# Nanobody variants against UPF0235 protein Desaf_3000

The target is the UPF0235 protein Desaf_3000 from Desulfovibrionaceae.

Target sequence: MKRSSATSAASALPGCVISIEPGVWRLNIWVQPGANRNEPVGLYQDCCKIKLSAPPVDNKANKALVVYIAGLLGLRKNQVLLENGLTSRRKSLLIHSATEPKWSAVMMD

Starting nanobody, numbered sequentially along the chain: QVQLVESGGGLVQAGGSLRLSCAASGYTDSTYAYGWFRQAPGKEREGVAAMGTGDGSTLYADSVKGRFTISRDKGKNTVYLQMDSLKPEDTATYYCAAINEDDGVPIVTQWGQGTQVTVSS

Folding the sequences together gives this model.
Amino acid sequence: MKRSSATSAASALPGCVISIEPGVWRLNIWVQPGANRNEPVGLYQDCCKIKLSAPPVDNKANKALVVYIAGLLGLRKNQVLLENGLTSRRKSLLIHSATEPKWSAVMMD
Amino acid sequence: QVQLVESGGGLVQAGGSLRLSCAASGYTDSTYAYGWFRQAPGKEREGVAAMGTGDGSTLYADSVKGRFTISRDKGKNTVYLQMDSLKPEDTATYYCAAINEDDGVPIVTQWGQGTQVTVSS
């Protein structure tokens, strides 16, 4: 019972979340721009699809996404790093947290 | 925009040491922090160490604490990773990253091309 691997725990993660090491996860996001408000809309391929009211074409959109995700997960902004996808709708965020976030918050309300 | 070039990788025996360098050039004034990441074949890329450009604060992955040291030479715009007591599990491609910050939000704006580190048993 004491030798459970990280791969066993990983089967409980949504398809858009990958465990990197203890306290660190990668969250893959597909941004749908031009929405009336920010909201998660479920899994799209291997990404959590997020409607975002800001256009995805400048630093404001990237900042808005990070702030929104941090808020959904109850984290501070500096716990969420935009790792990849600076100019792409597909983005990767590194999530740093002492306790595992409630991932359902980024899948739907 | 900033350009990053890593160097210093190579083959080393377990217990040995290497020093990686990351030369930053171009528009570096806005860089908030530099980080080292690594990726072994078949594994996810993971953070190794980071250093803030303002107060020089550092952050290390638990797997490298006490063995790796990040440092910076402001005069040369170069960031270093001193890797001591190397283990076979440290074998990976090591990447330098430039991290900007906008209103408290950290964003990687540039990755280097990577330098290979191979630790033989």

None of these binders has been made or assayed; all structures and effects on binding are predictions.

## CDR3 near the target's Lys63, Lys77 and Leu82

The first variant has methionine in place of Ile99 and tyrosine in place of Asp103, both in the binder's CDR3 loop. Ile99 grazes the target's Leu81, while Asp103 holds the target's Lys77 through a salt bridge and a backbone hydrogen bond. Predicted affinity falls sharply relative to the starting design, which remains the running best. No reliable bound structure emerges, and the effects of the two edits cannot be separated.

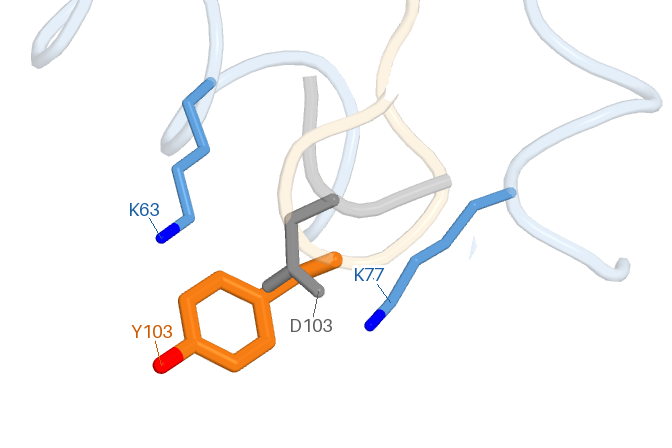
Tyrosine (orange) in place of Asp103 (gray), with the target's Lys63 and Lys77 (blue). Throughout, dashed lines are the polar contacts of just the one model drawn; the text follows the consensus of the predictions, so the two can differ.

Tryptophan in place of Ile107 alters a CDR3 side chain that rests against Leu82, on a target strand. Predicted affinity decreases. The ring keeps that contact and reaches Leu86 in a target loop, but the binder's Asp102 no longer lies against the target's Lys63. Accommodating the ring may shift CDR3.

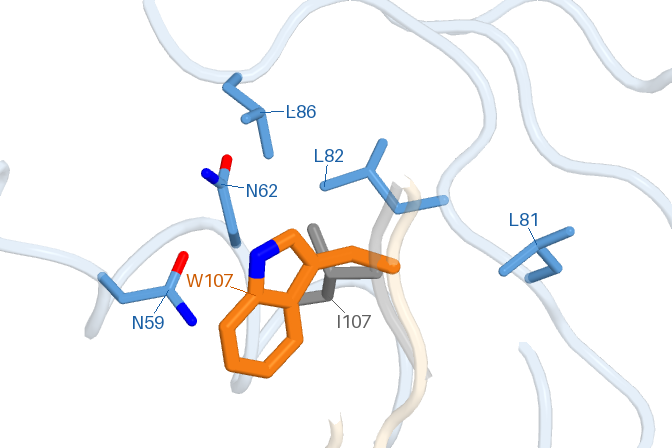
Tryptophan in place of Ile107, with the target's Leu81, Leu82 and Leu86.

Leucine in place of Asp102 removes an acid that lies against Lys63, on a target helix, and forms a salt bridge with it. Predicted affinity is essentially unchanged, and the running best stands. Leucine contacts the target's Asn59 and Lys63, while the binder's Asp103 switches its salt bridge from Lys77 to Lys63. The neighboring acid may compensate for the lost charge.

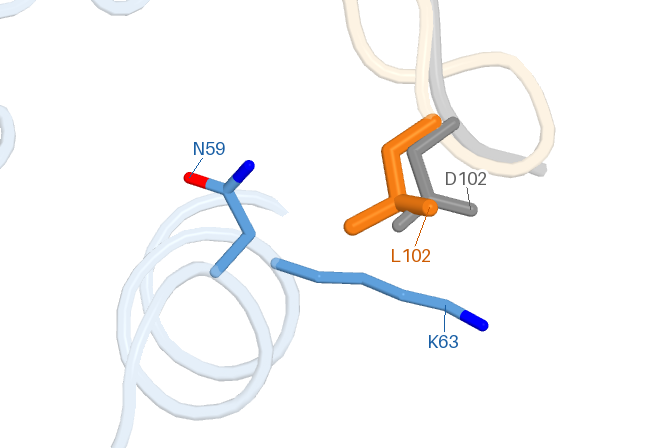
Leucine in place of Asp102, with the target's Asn59 and Lys63.

Alanine in place of Gly104 adds a methyl group where CDR3 only brushes the target's Lys77 and Asn78. The edit is predicted to weaken binding greatly, and the complex cannot be modelled with confidence. Glycine may permit a backbone turn or a close approach that even alanine hinders.

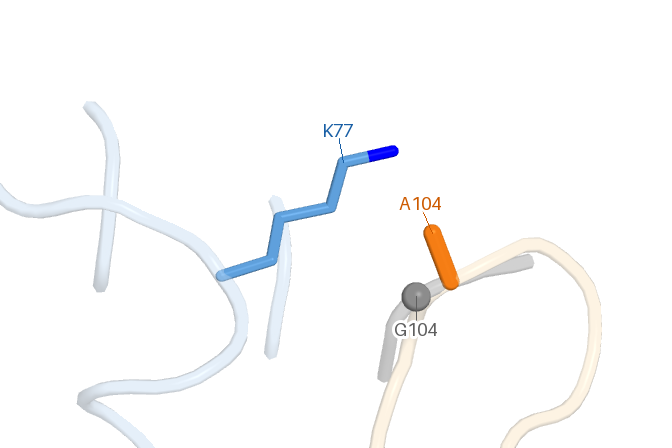
Alanine in place of Gly104, with the target's Lys77.

The next variant carries tyrosine in place of Ile107, the binder's contact with the target's Leu82. Predicted affinity falls steeply. The binder's placement is uncertain, and bulk alone is an unlikely explanation because the larger tryptophan costs less.

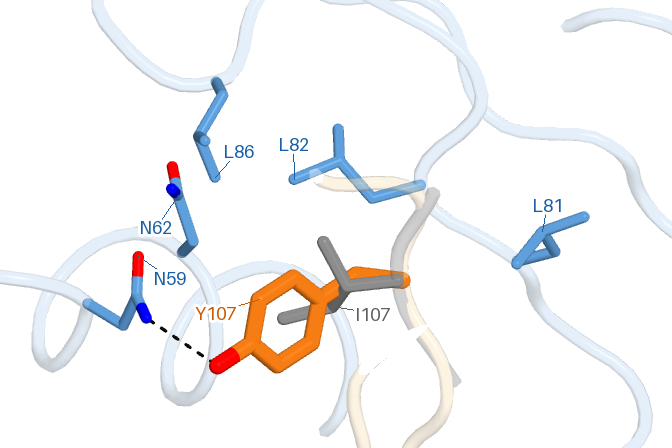
Tyrosine in place of Ile107, with the target's Leu81, Leu82 and Leu86.

Leucine in place of Ile99 moves a branch in the binder side chain that skims the target's Leu81. A large decrease in predicted affinity follows, with no dependable binding geometry. So light a contact does not explain the loss; isoleucine's shape may instead support the base of CDR3.

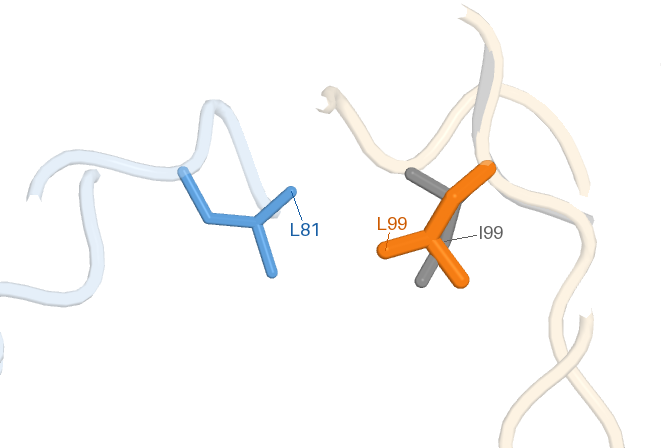
Leucine in place of Ile99, laid onto the earlier design's pose, with the target's Leu81.

## CDR3 along the target's Leu81 to Leu86

Serine in place of Ile107 comes with isoleucine in place of Val108. In the running best, Ile107 contacts the target's Leu82, while Val108 sits against the target's Leu81 and Glu83 and makes a backbone hydrogen bond with Leu82. Together the edits are predicted to weaken binding. These contacts persist and the binder's Thr109 settles against the target's Leu86, but Asp103 loses its salt bridge to the target's Lys77. Serine probably covers less of Leu82, although either edit could be responsible.

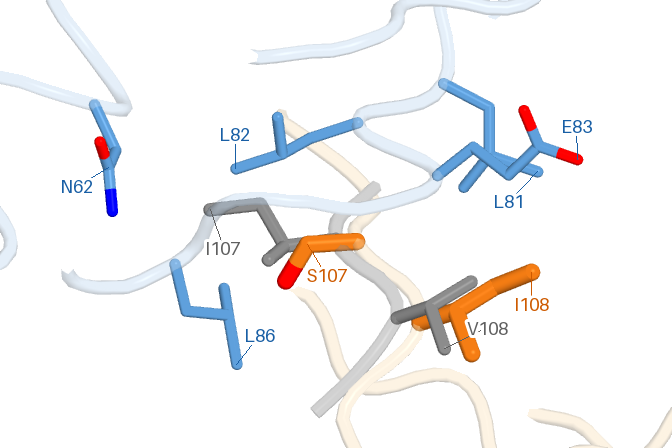
Serine in place of Ile107 and isoleucine in place of Val108, with the target's Leu81, Leu82 and Glu83.

Arginine in place of Thr109 adds a positive charge where the binder makes only glancing contact with the target's Leu86. Predicted affinity holds about level, and the edit is not kept. Arginine merely brushes the target's Asn59 and Leu86, suggesting a peripheral position. The binder's Asp103 again loses its salt bridge to Lys77, which therefore appears dispensable.

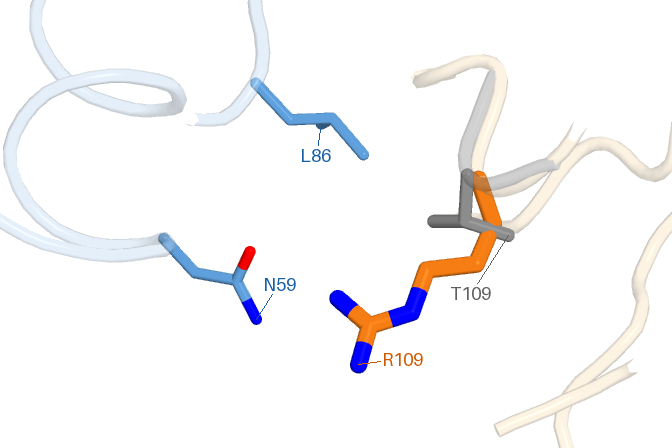
Arginine in place of Thr109, with the target's Asn59 and Leu86.

Another variant combines valine in place of Ile99 with glutamine in place of Val108. Both original residues meet the target's Leu81, Ile99 lightly and Val108 closely, and Val108 also engages Leu82 and Glu83. Predicted affinity decreases drastically. No trustworthy complex is obtained. A polar amide may suit the surface of Leu81 poorly, but position 99 is already known to be sensitive in these predictions.

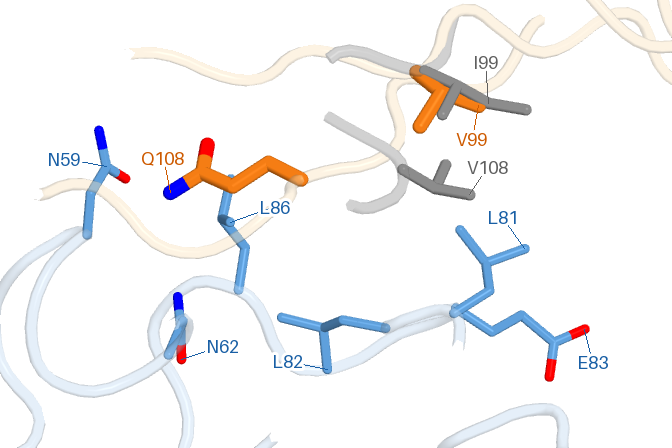
Glutamine in place of Val108 and valine in place of Ile99, laid onto the earlier design's pose, with the target's Leu81, Leu82 and Glu83.

Phenylalanine in place of Val108 and isoleucine in place of Thr109 change the binder's contact with the target's Leu81 to Glu83 and its light touch on Leu86. The pair is predicted to weaken binding severely, leaving the bound arrangement unresolved. An aromatic ring might crowd the backbone pairing with Leu82, though neither edit is tried alone.

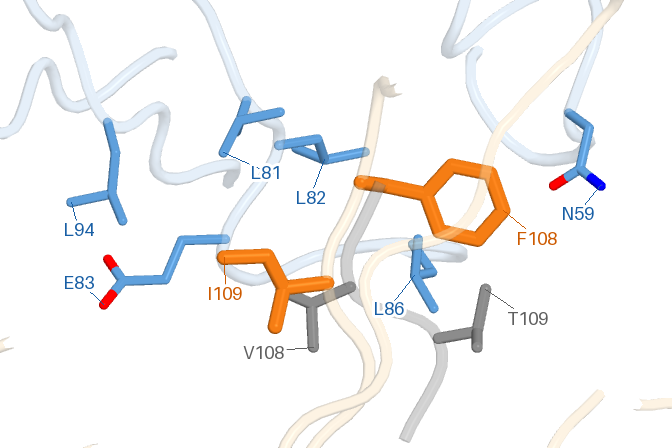
Phenylalanine in place of Val108 and isoleucine in place of Thr109, with the target's Leu81, Glu83 and Leu86.

## CDR3 around the target's Asn78 and Leu82

Glycine in place of Pro106 removes a binder ring that lies against the target's Asn78 and Leu81, at a position whose backbone hydrogen-bonds with that of Leu82. Predicted affinity rises, and this variant becomes the running best. Glycine keeps the hydrogen bond and gives up the ring's contacts. Proline restricts backbone angles and lacks an amide hydrogen, so removing it may let CDR3 align better with the target strand.

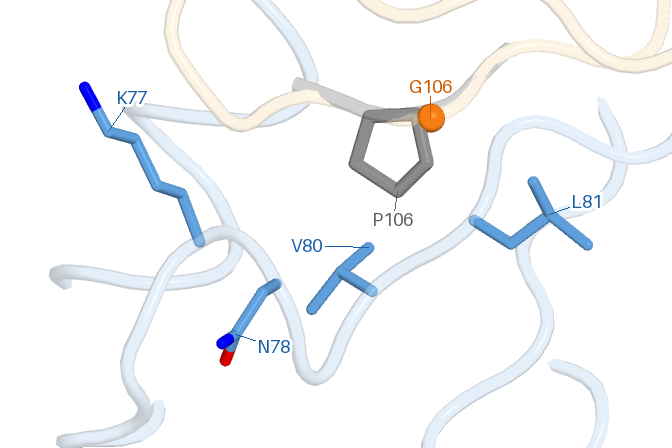
Glycine in place of Pro106, with the target's Asn78 and Leu81.

With Gly106 carried forward, the binder again receives tryptophan in place of Ile107, beside the target's Leu82. Relative to the new running best, predicted affinity falls. The ring spans the target's Asn59, Leu82 and Leu86, but the binder's Asp102 again loses its close contact with Lys63. The wider footprint may come at the expense of fit elsewhere in the loop.

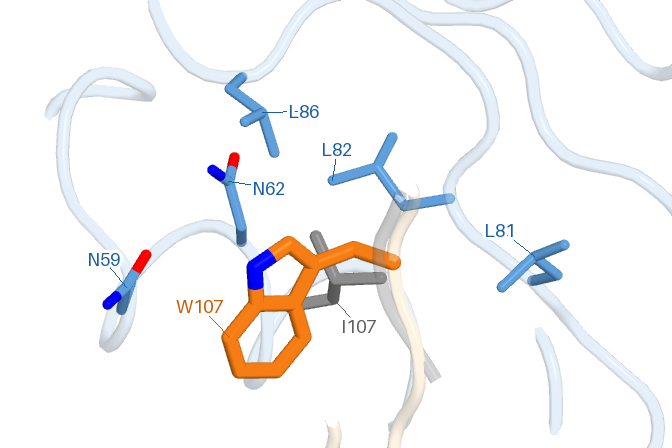
Tryptophan in place of Ile107, with the target's Asn59, Leu82 and Leu86.

Glutamine in place of Ile99 is paired with lysine in place of Asp102. Ile99 sits at the edge of the target's Leu81, and Asp102 forms a salt bridge with the target's Lys63. Predicted affinity decreases greatly, and the binder has no well-defined placement. Repulsion between the lysines is plausible, but losing Ile99 could be enough.

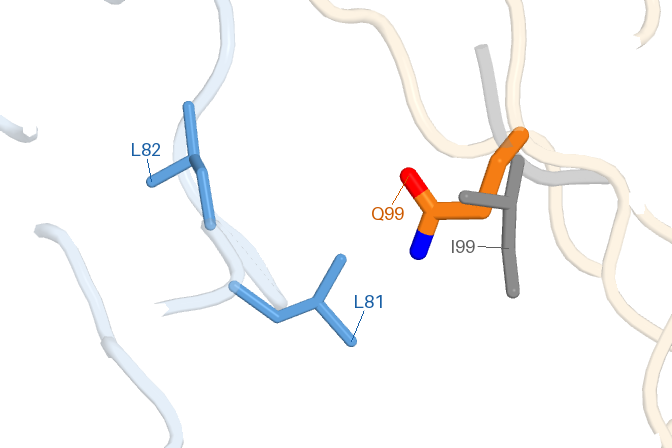
Glutamine in place of Ile99, laid onto the earlier design's pose, with the target's Leu81 and Leu82.

The Gly106 design is next given tyrosine in place of Ile107, again at the target's Leu82. This edit is predicted to weaken binding substantially. Tyrosine reaches the target's Asn59, Leu82 and Leu86, just as tryptophan does, so the contacts do not explain its larger penalty. Its hydroxyl may be poorly accommodated near the leucines.

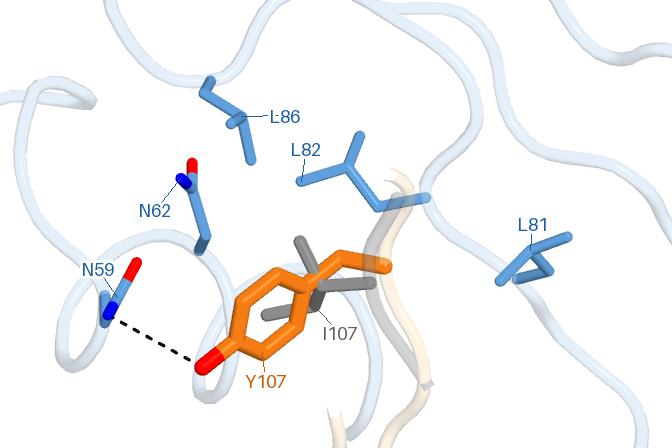
Tyrosine in place of Ile107, with the target's Asn59, Leu82 and Leu86.

Asparagine in place of Asp102 neutralizes the binder's partner for the target's Lys63, and proline in place of Gly104 stiffens the loop where it skirts the target's Lys77 and Asn78. Predicted affinity falls heavily, with no credible bound structure. Position 104 is the likelier cause, since alanine alone is poorly tolerated there while uncharged leucine is accepted at 102, but this variant does not isolate it.

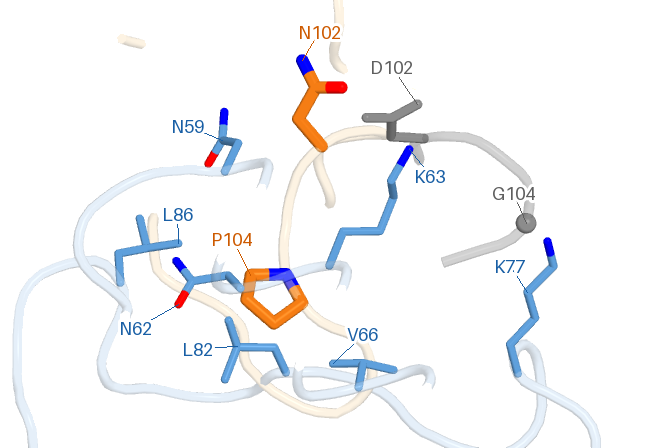
Proline in place of Gly104 and asparagine in place of Asp102, laid onto the earlier design's pose, with the target's Lys63 and Lys77.

Arginine in place of Gly106 is combined with tryptophan in place of Ile107. Both original binder residues meet the target's Leu82, glycine by a backbone hydrogen bond and isoleucine through its side chain. Predicted affinity increases, making this variant the running best.

Arg106 retains the backbone bond, lies against the target's Asn78 and hydrogen-bonds to that residue's backbone. Trp107 covers Leu82 and Leu86, and this time the binder's Asp102 stays against Lys63. Arginine may anchor the loop so that the ring fits. Because arginine is never tried alone, the gain belongs to the pair.

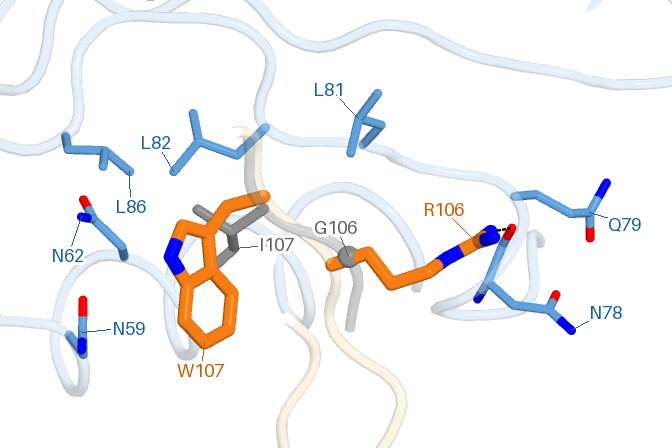
Arginine in place of Gly106 and tryptophan in place of Ile107, with the target's Asn78, Leu82 and Leu86.

With Arg106 retained, histidine in place of Trp107 changes the binder ring that covers the target's Leu82 and Leu86. Predicted affinity falls, so tryptophan stays. Histidine touches the same leucines, but its smaller, more polar ring probably buries less of their hydrophobic surface.

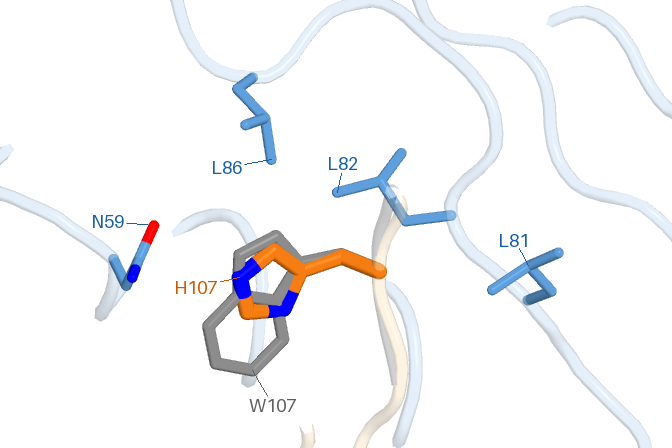
Histidine in place of Trp107, with the target's Leu82 and Leu86.

## The complete interface

The best design overall differs from the start by arginine in place of Pro106 and tryptophan in place of Ile107. Its predicted affinity is much higher, and its interface is modelled with confidence.

Final sequence: QVQLVESGGGLVQAGGSLRLSCAASGYTDSTYAYGWFRQAPGKEREGVAAMGTGDGSTLYADSVKGRFTISRDKGKNTVYLQMDSLKPEDTATYYCAAINEDDGVRWVTQWGQGTQVTVSS

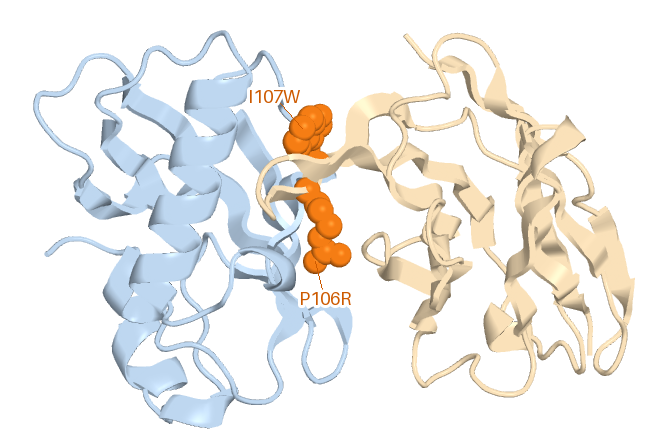
The final complex, with the target pale blue, the binder pale orange and the side chains that differ from the start as orange spheres.

The predictions favor a CDR3 that pairs with the backbone of the target's Leu82 through binder positions 106 and 108. At 106, glycine is preferred to proline, and the best combination is Arg106, reaching the target's Asn78, with Trp107 over its Leu82 and Leu86. Without that arginine, isoleucine is the better choice at 107. Compact, hydrophobic Val108 suits the target's Leu81, although its replacements appear only alongside other edits.

In the final model, the binder's Asp102 and Asp103 both form salt bridges with the target's Lys63, and Val105 contacts Lys63 and Val66. An acid near that lysine appears suitable, but position 102 also accepts leucine, and peripheral 109 accepts arginine. The framework contacts are never varied: the binder's Glu44 pairs with the target's Arg26 and lies against Ile18 and Ile20, while its Arg45 and Trp111 engage the target's Glu83.

The predictions argue against replacing the binder's Ile99 or Gly104, despite their slight contacts, and against tyrosine or histidine at 107. On this target, a larger footprint alone does not raise predicted affinity, and preserving the shape of CDR3 appears to matter as much.